The target was a bacterial 4-carboxymuconolactone decarboxylase.

Target sequence: MPGRRQRTAQGDPFLAPFFETVIEHVWGGVWNRPGLDLKYRSLVVVSVLAATGHNQELKTHLRGALNLGWTVDELREALLQVGAYAGFSAAHEALDVLSEIVTPG

Starting binder sequence: MSEKIERLAEEGLEEIRRLSRKRGGLTERQARTAATMLRVFAIIADDPEEFRGLLRFVLEYAERLARENQ

All structures and binding effects described here, however plausible, were computed rather than measured.

The first trial made the binder swaps Ile44Leu, Glu50Asp and Leu54Asp, and as a result predicted affinity was gained. On helix 2, Leu44 kept isoleucine's contacts with target Thr60 and His61 and also reached target Pro2, perhaps because leucine branches farther from the backbone. Neither new aspartate on helix 3 held a steady contact. All three swaps were carried forward.

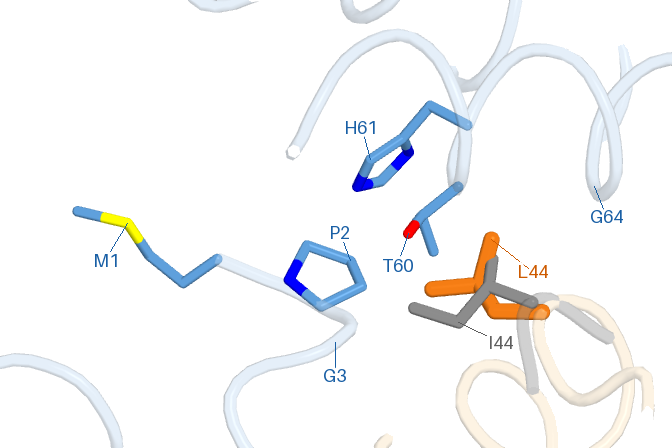
Ile44Leu near target Pro2, Thr60 and His61, with the old side chain gray, the new one orange and target residues blue. In every panel, a dashed line is a polar contact in that particular model; a bond that most other predictions lack is treated as absent in the text.

With Thr33Ile, Leu44Tyr and Asp50Glu, the binder was predicted to bind far less avidly than the best design so far. Tyr44 added target Gly64 and a hydrogen bond to target His61, but along helix 2, position 33 lost target Trp27 and Val40 lost target Trp31. The larger ring may have levered the helix off the tryptophans. The swaps were dropped.

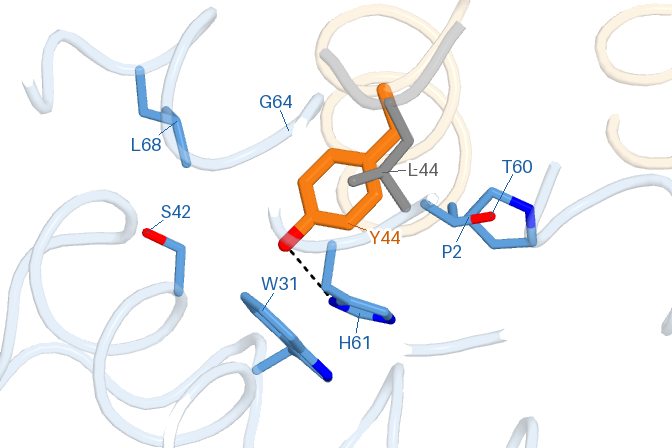
Leu44Tyr among target Pro2, Trp31, Thr60, His61 and Gly64.

Swapping in Ile5Thr, Arg32Asp and Leu55Arg gave a stronger predicted binder, and all three stayed. On helix 2, Arg32 had only grazed target Asn32, whereas the short aspartate hydrogen-bonded to it, a natural pairing of carboxylate and amide. Binder positions 5 and 55 had no steady contacts, though an indirect contribution remained possible.

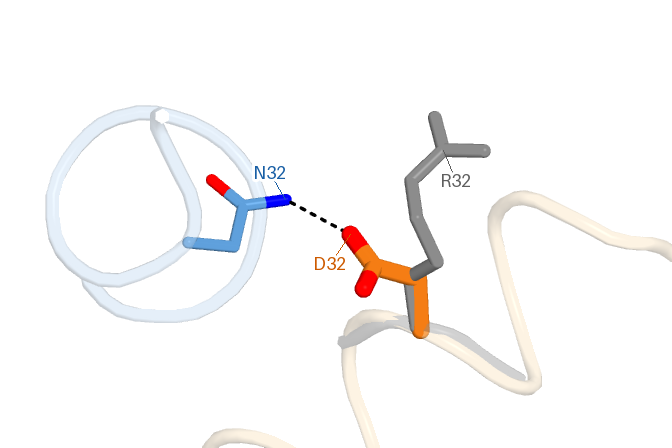
Binder swap Arg32Asp beside target Asn32.

As a result of Asp32Glu, Leu44Phe and Arg64Lys, much predicted affinity was lost, and the set was discarded. The longer Glu32 gave up the hydrogen bond to target Asn32, while Lys64 on helix 3 merely brushed target Glu20. Like tyrosine, Phe44 reached target Gly64 as binder Val40 parted from target Trp31, again suggesting that a ring was too bulky.

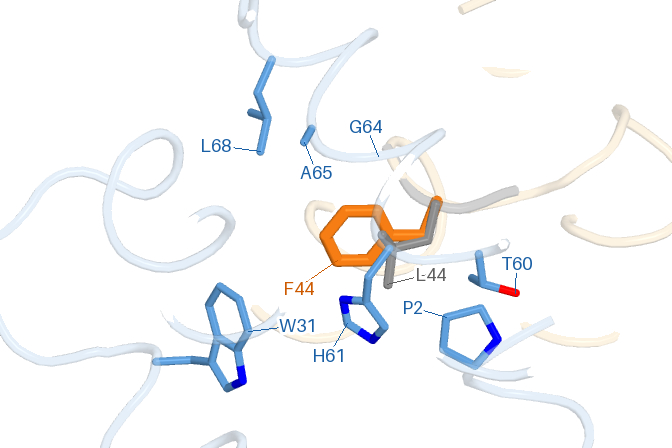
Leu44Phe with target Pro2, Trp31, His61 and Gly64.

With Glu6Lys, Arg17Glu and Lys22Glu, the binder was expected to bind about as before. These charge reversals lay on helix 1 and the following loop, where neither old nor new side chains steadily engaged the target. They were not retained.

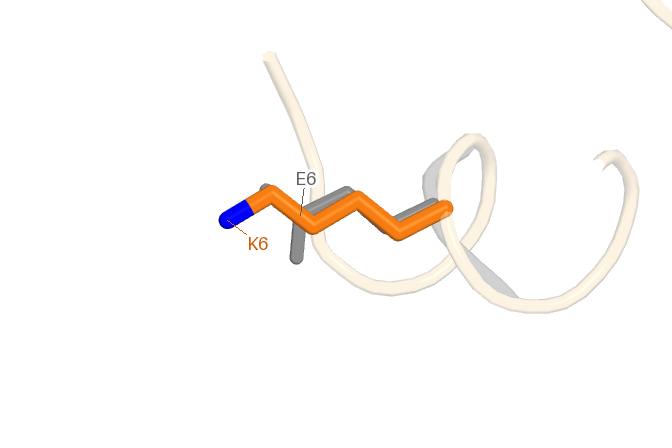
Glu6Lys, with no target residue near enough to be drawn.

Swapping in Val40Ala, Phe41Leu and Tyr61Phe left a far weaker predicted binder that could not be reliably placed on the target. Val40 had nestled against target Trp27, Trp31 and Leu38, Phe41 against target Pro2, Gly3 and Trp27, and Tyr61 against target Ile23. Shrinking neighbouring hydrophobic side chains on helix 2 probably hollowed out the interface. None of the swaps was kept.

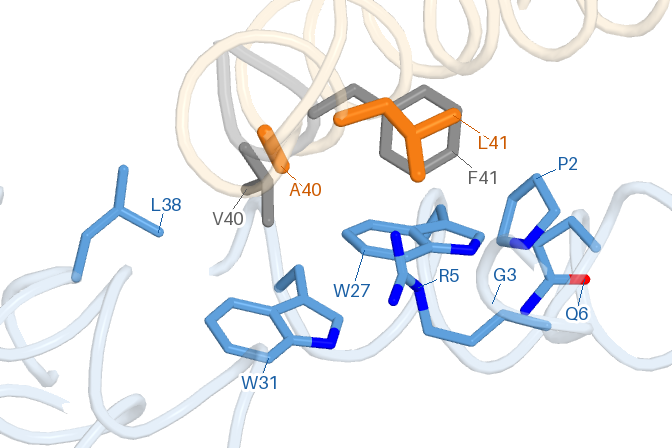
Val40Ala and Phe41Leu near target Pro2, Trp27, Trp31 and Leu38.

As a result of Ser20Leu, Ile43Pro and Asp46Ala, modelled affinity was gained, making this the best design so far. Near the end of helix 2, Pro43 kept the backbone hydrogen bond to target Asn67 and the contact with target Leu68, but left target Gly64. In the next loop, Ala46 gave up a salt bridge to target Arg63, while Leu20 on helix 1 made no steady contact. Elsewhere, binder Met1 settled against target Asn67 and binder Asp50 paired with target Arg7. Proline may have favorably reshaped the helix end, since the local losses did not explain the gain.

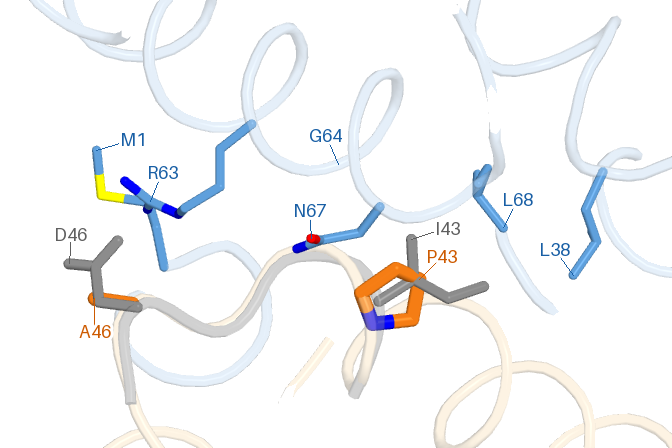
Ile43Pro and Asp46Ala near target Arg63, Gly64, Asn67 and Leu68.

With Val40Lys, Leu44Phe and Phe57Leu, the binder was computed to bind far less avidly, and the trial was set aside. No dependable complex emerged. Lysine would have brought a charge against the target's hydrophobic Trp27, Trp31 and Leu38, a likely penalty. The trial also put a ring back at 44 and removed the helix 3 ring that had spanned target Gln6, Arg7, Gln10 and Ile23.

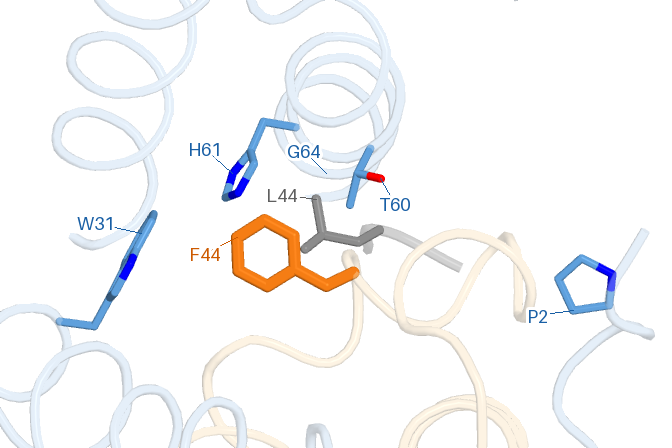
Leu44Phe beside target Pro2, Trp31, Thr60 and His61.

Swapping in Asp32Arg, Pro43Ile and Asp54Leu, all starting residues, produced a weaker predicted binder, which was not kept. Arg32 leaned on target Asn32 and Ile43 regained target Gly64, but binder Met1 let go of target Asn67 and binder Val40 of target Trp31. Leu54 could not reproduce aspartate's hydrogen bond to the target's Arg4 backbone or its salt bridge to target Arg7. Which loss mattered was unresolved.

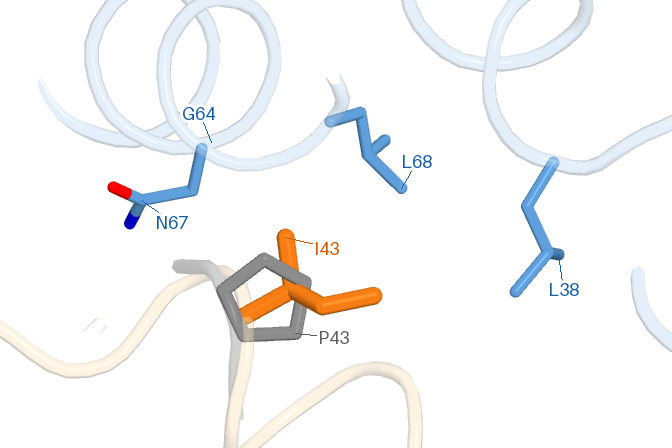
Pro43Ile with target Leu38, Gly64, Asn67 and Leu68.

As a result of Met1Gln, Leu44Ser and Asp50Ser, predicted affinity fell steeply, and the swaps were rejected. Gln1 and Ser50 held no steady contacts, and the small, polar Ser44 abandoned target Pro2, Thr60 and His61. The binder shifted, its Thr36 sliding from target Trp31 and Asn32 to target Trp27 and Leu38. Leucine may have been holding helix 2 in register.

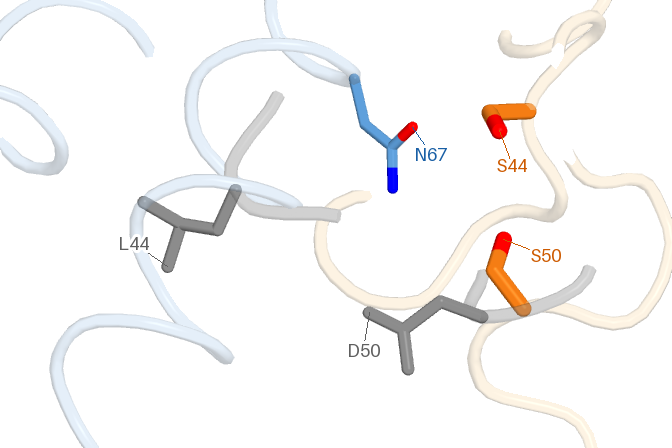
Leu44Ser and Asp50Ser in superimposed binders, with target Asn67.

With Thr36Ala, Asp50Pro and Tyr61Gln, the binder was expected to bind far less avidly, and its placement became uncertain. Alanine trimmed a helix 2 side chain that had rested on target Trp31 and Asn32, and glutamine replaced the ring covering target Ile23. Proline removed the charge that had paired with target Arg4 and Arg7 and may have disturbed helix 3. None went forward.

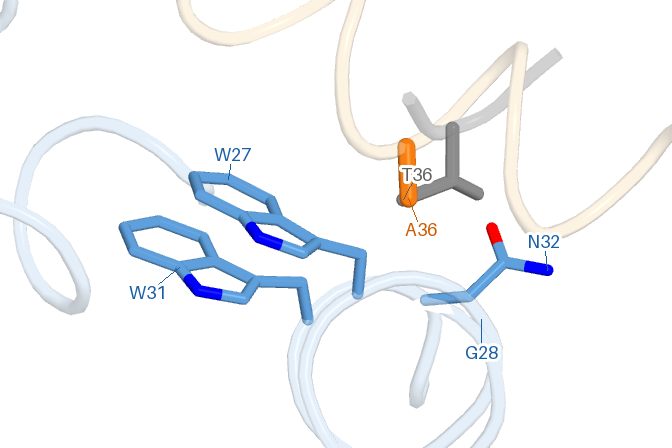
Thr36Ala near target Trp27, Gly28, Trp31 and Asn32.

Swapping in Leu44Ile, Asp50Tyr and Phe57Tyr made a far weaker predicted binder with no trustworthy bound arrangement, and the set was dropped. Isoleucine had fitted at 44 in the starting design, so it seemed an unlikely sole cause. A bulky ring at 50, or an added hydroxyl at 57, may have crowded the target's N-terminal segment.

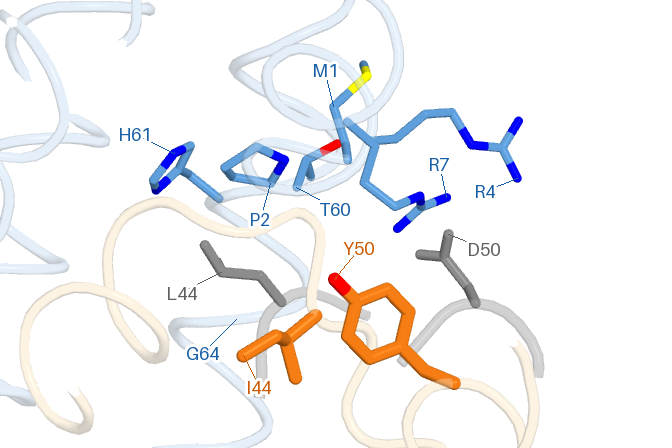
Leu44Ile and Asp50Tyr, overlaid on the earlier pose, near target Pro2, Arg4, Arg7 and His61.

As a result of Thr36Glu, Val40Met and Phe41Leu, a great deal of computed affinity was lost, along with any reliable docking position. All three sites had faced target Trp27 or Trp31. A new charge, a longer chain and a missing ring plausibly spoiled the fit against those flat, hydrophobic surfaces. The best design so far stood.

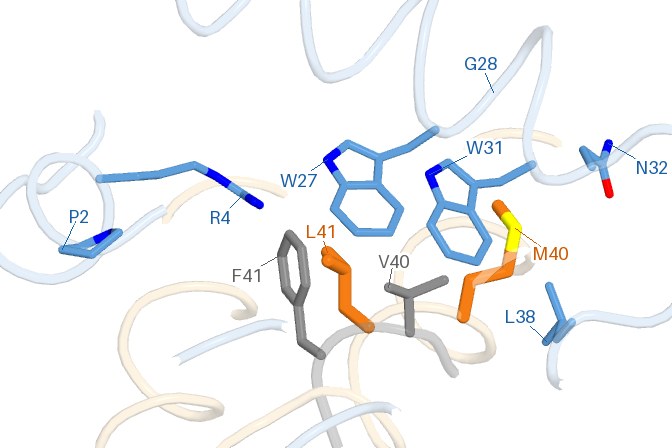
Val40Met and Phe41Leu with target Pro2, Trp27, Trp31 and Leu38.

With Asp50Asn, Gly53Asn and Arg64Asp, all on helix 3, the binder was predicted to bind far less avidly. No credible complex was obtained, and nothing was kept. Asp64 turned the salt bridge partner of target Glu20 into a like charge, a possible source of repulsion. Asn50 removed the charge facing target Arg4 and Arg7, and Asn53 added bulk beside the latter.

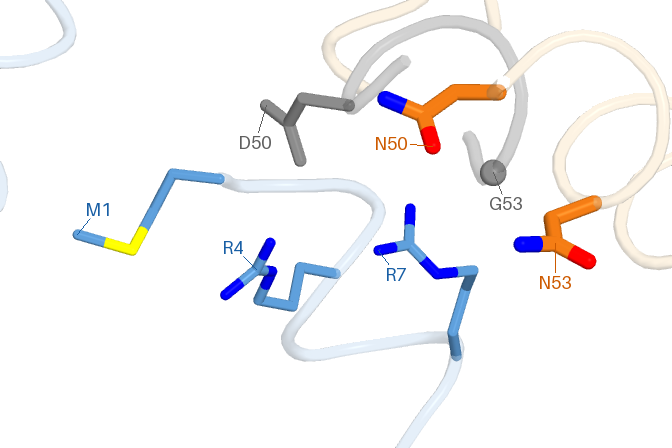
Asp50Asn and Gly53Asn, overlaid on the earlier pose, with target Met1, Arg4 and Arg7.

Swapping in Arg39Gln, Leu44Ala and Asp54Glu yielded a far weaker modelled binder, also discarded. Gln39 on helix 2 stayed peripheral, Glu54 failed to keep the salt bridge to target Arg7, and Ala44 lost target Pro2, Thr60 and His61. The binder slid much as it had with serine, strengthening the inference that position 44 needed enough hydrophobic bulk to anchor it.

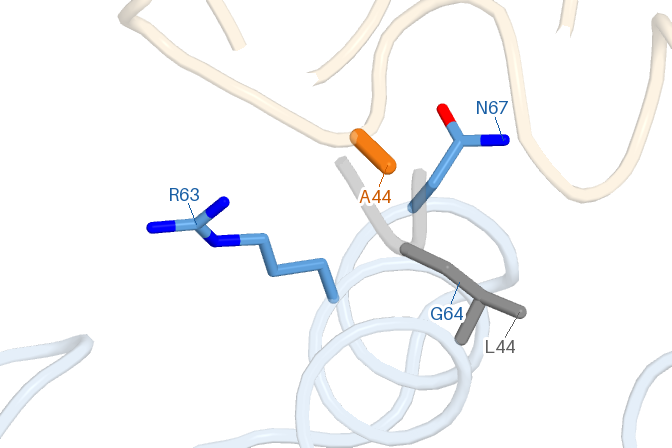
Leu44Ala in superimposed binders, with target Arg63, Gly64 and Asn67.

As a result of Met1Leu, Arg29Met and Ala45Gln, predicted affinity was lost, so the earlier residues stayed. Leu1 only skimmed target Asn67, and Met29 on helix 2 lacked arginine's side-chain donors for the hydrogen bond to the target's Gly28 backbone. Loop residue 45 remained marginal to target Arg63. Binder Val40, Phe41 and Leu44 also shed some packing, suggesting a subtle loosening of the helix.

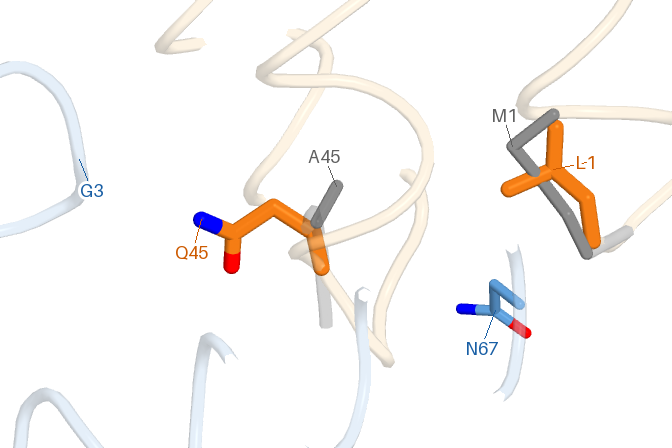
Met1Leu and Ala45Gln with target Gly3 and Asn67.

With Asp50Glu, Gly53Asp and Asp54Gln, the binder was expected to bind about as avidly as before. None of the new helix 3 residues held a steady contact, so their salt bridges to target Arg4 and Arg7 were gone. Those links were apparently dispensable, although the patch remained acidic and may still have attracted the arginines from a distance. The swaps were not adopted.

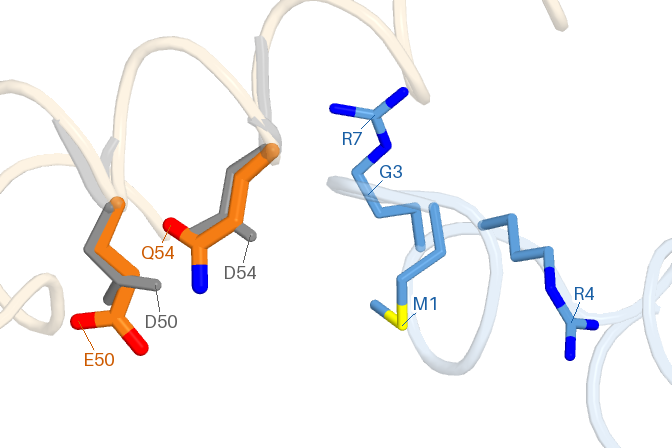
Asp54Gln and Asp50Glu near target Met1, Gly3, Arg4 and Arg7.

Swapping in Arg29Asn, Gly53Leu and Asp54Tyr gave a far weaker predicted binder, which was rejected. Asn29 lost the hydrogen bond to target Gly28, and Tyr54 kept none of aspartate's contacts. Since glutamine at 54 had also lost them without evident cost, added bulk on helix 3 or the change at 29 seemed likelier causes. Binder Phe41 and Leu44 both came away from target Pro2.

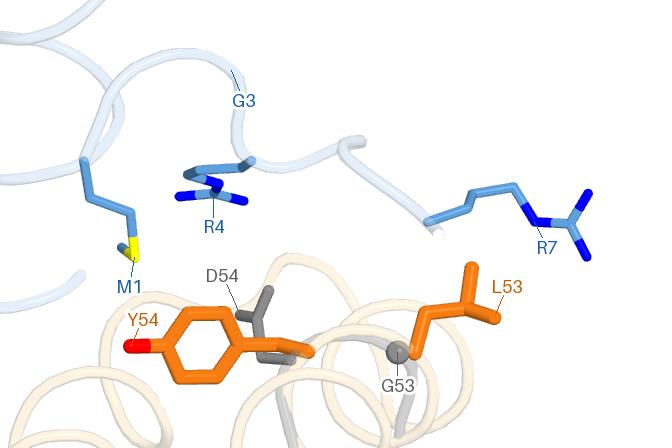
Asp54Tyr and Gly53Leu beside target Met1, Gly3, Arg4 and Arg7.

The best design overall came from the seventh trial and carried Ile5Thr, Ser20Leu, Arg32Asp, Ile43Pro, Ile44Leu, Asp46Ala, Glu50Asp, Leu54Asp and Leu55Arg. It was predicted to bind far better than the start, with a confidently modelled interface.

Final binder sequence: MSEKTERLAEEGLEEIRRLLRKRGGLTERQADTAATMLRVFAPLAADPEDFRGDRRFVLEYAERLARENQ

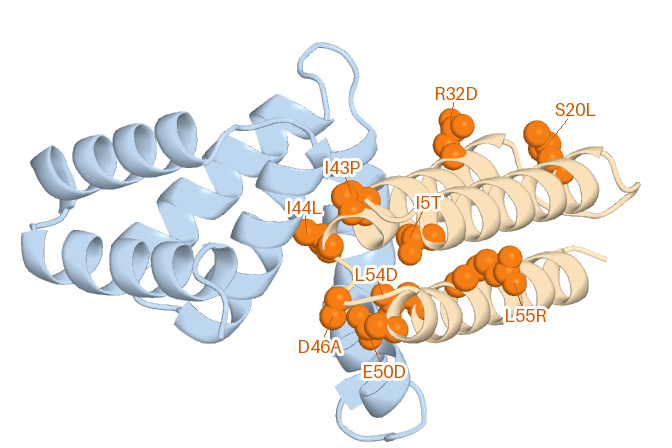
The whole final complex, with the target pale blue, the binder pale orange and side chains that differ from the start as orange spheres.

The predictions favored a closely fitted, largely hydrophobic helix 2: Thr36, Met37, Val40 and Phe41 around target Trp27 and Trp31, and Pro43 beside target Asn67 and Leu68. Binder position 44 suited a medium aliphatic side chain, preferably leucine, against target Pro2, Thr60 and His61. On helix 3, they favored aromatic Phe57 and Tyr61 over target Ile23, and an acidic patch around positions 50 to 54 facing target Arg4 and Arg7, though its exact salt bridges appeared optional. At the edges, they supported keeping binder Met1 at target Asn67, binder Arg29 at target Gly28 and binder Arg64 at target Glu20.

They disfavored sets of swaps that put a ring or a very small residue at 44, resized or charged position 40, removed the rings at 41, 57 or 61, brought bulky hydrophobic residues into the acidic patch, or reversed the charge at 64. Because every swap came with others, each single-position preference remained an inference.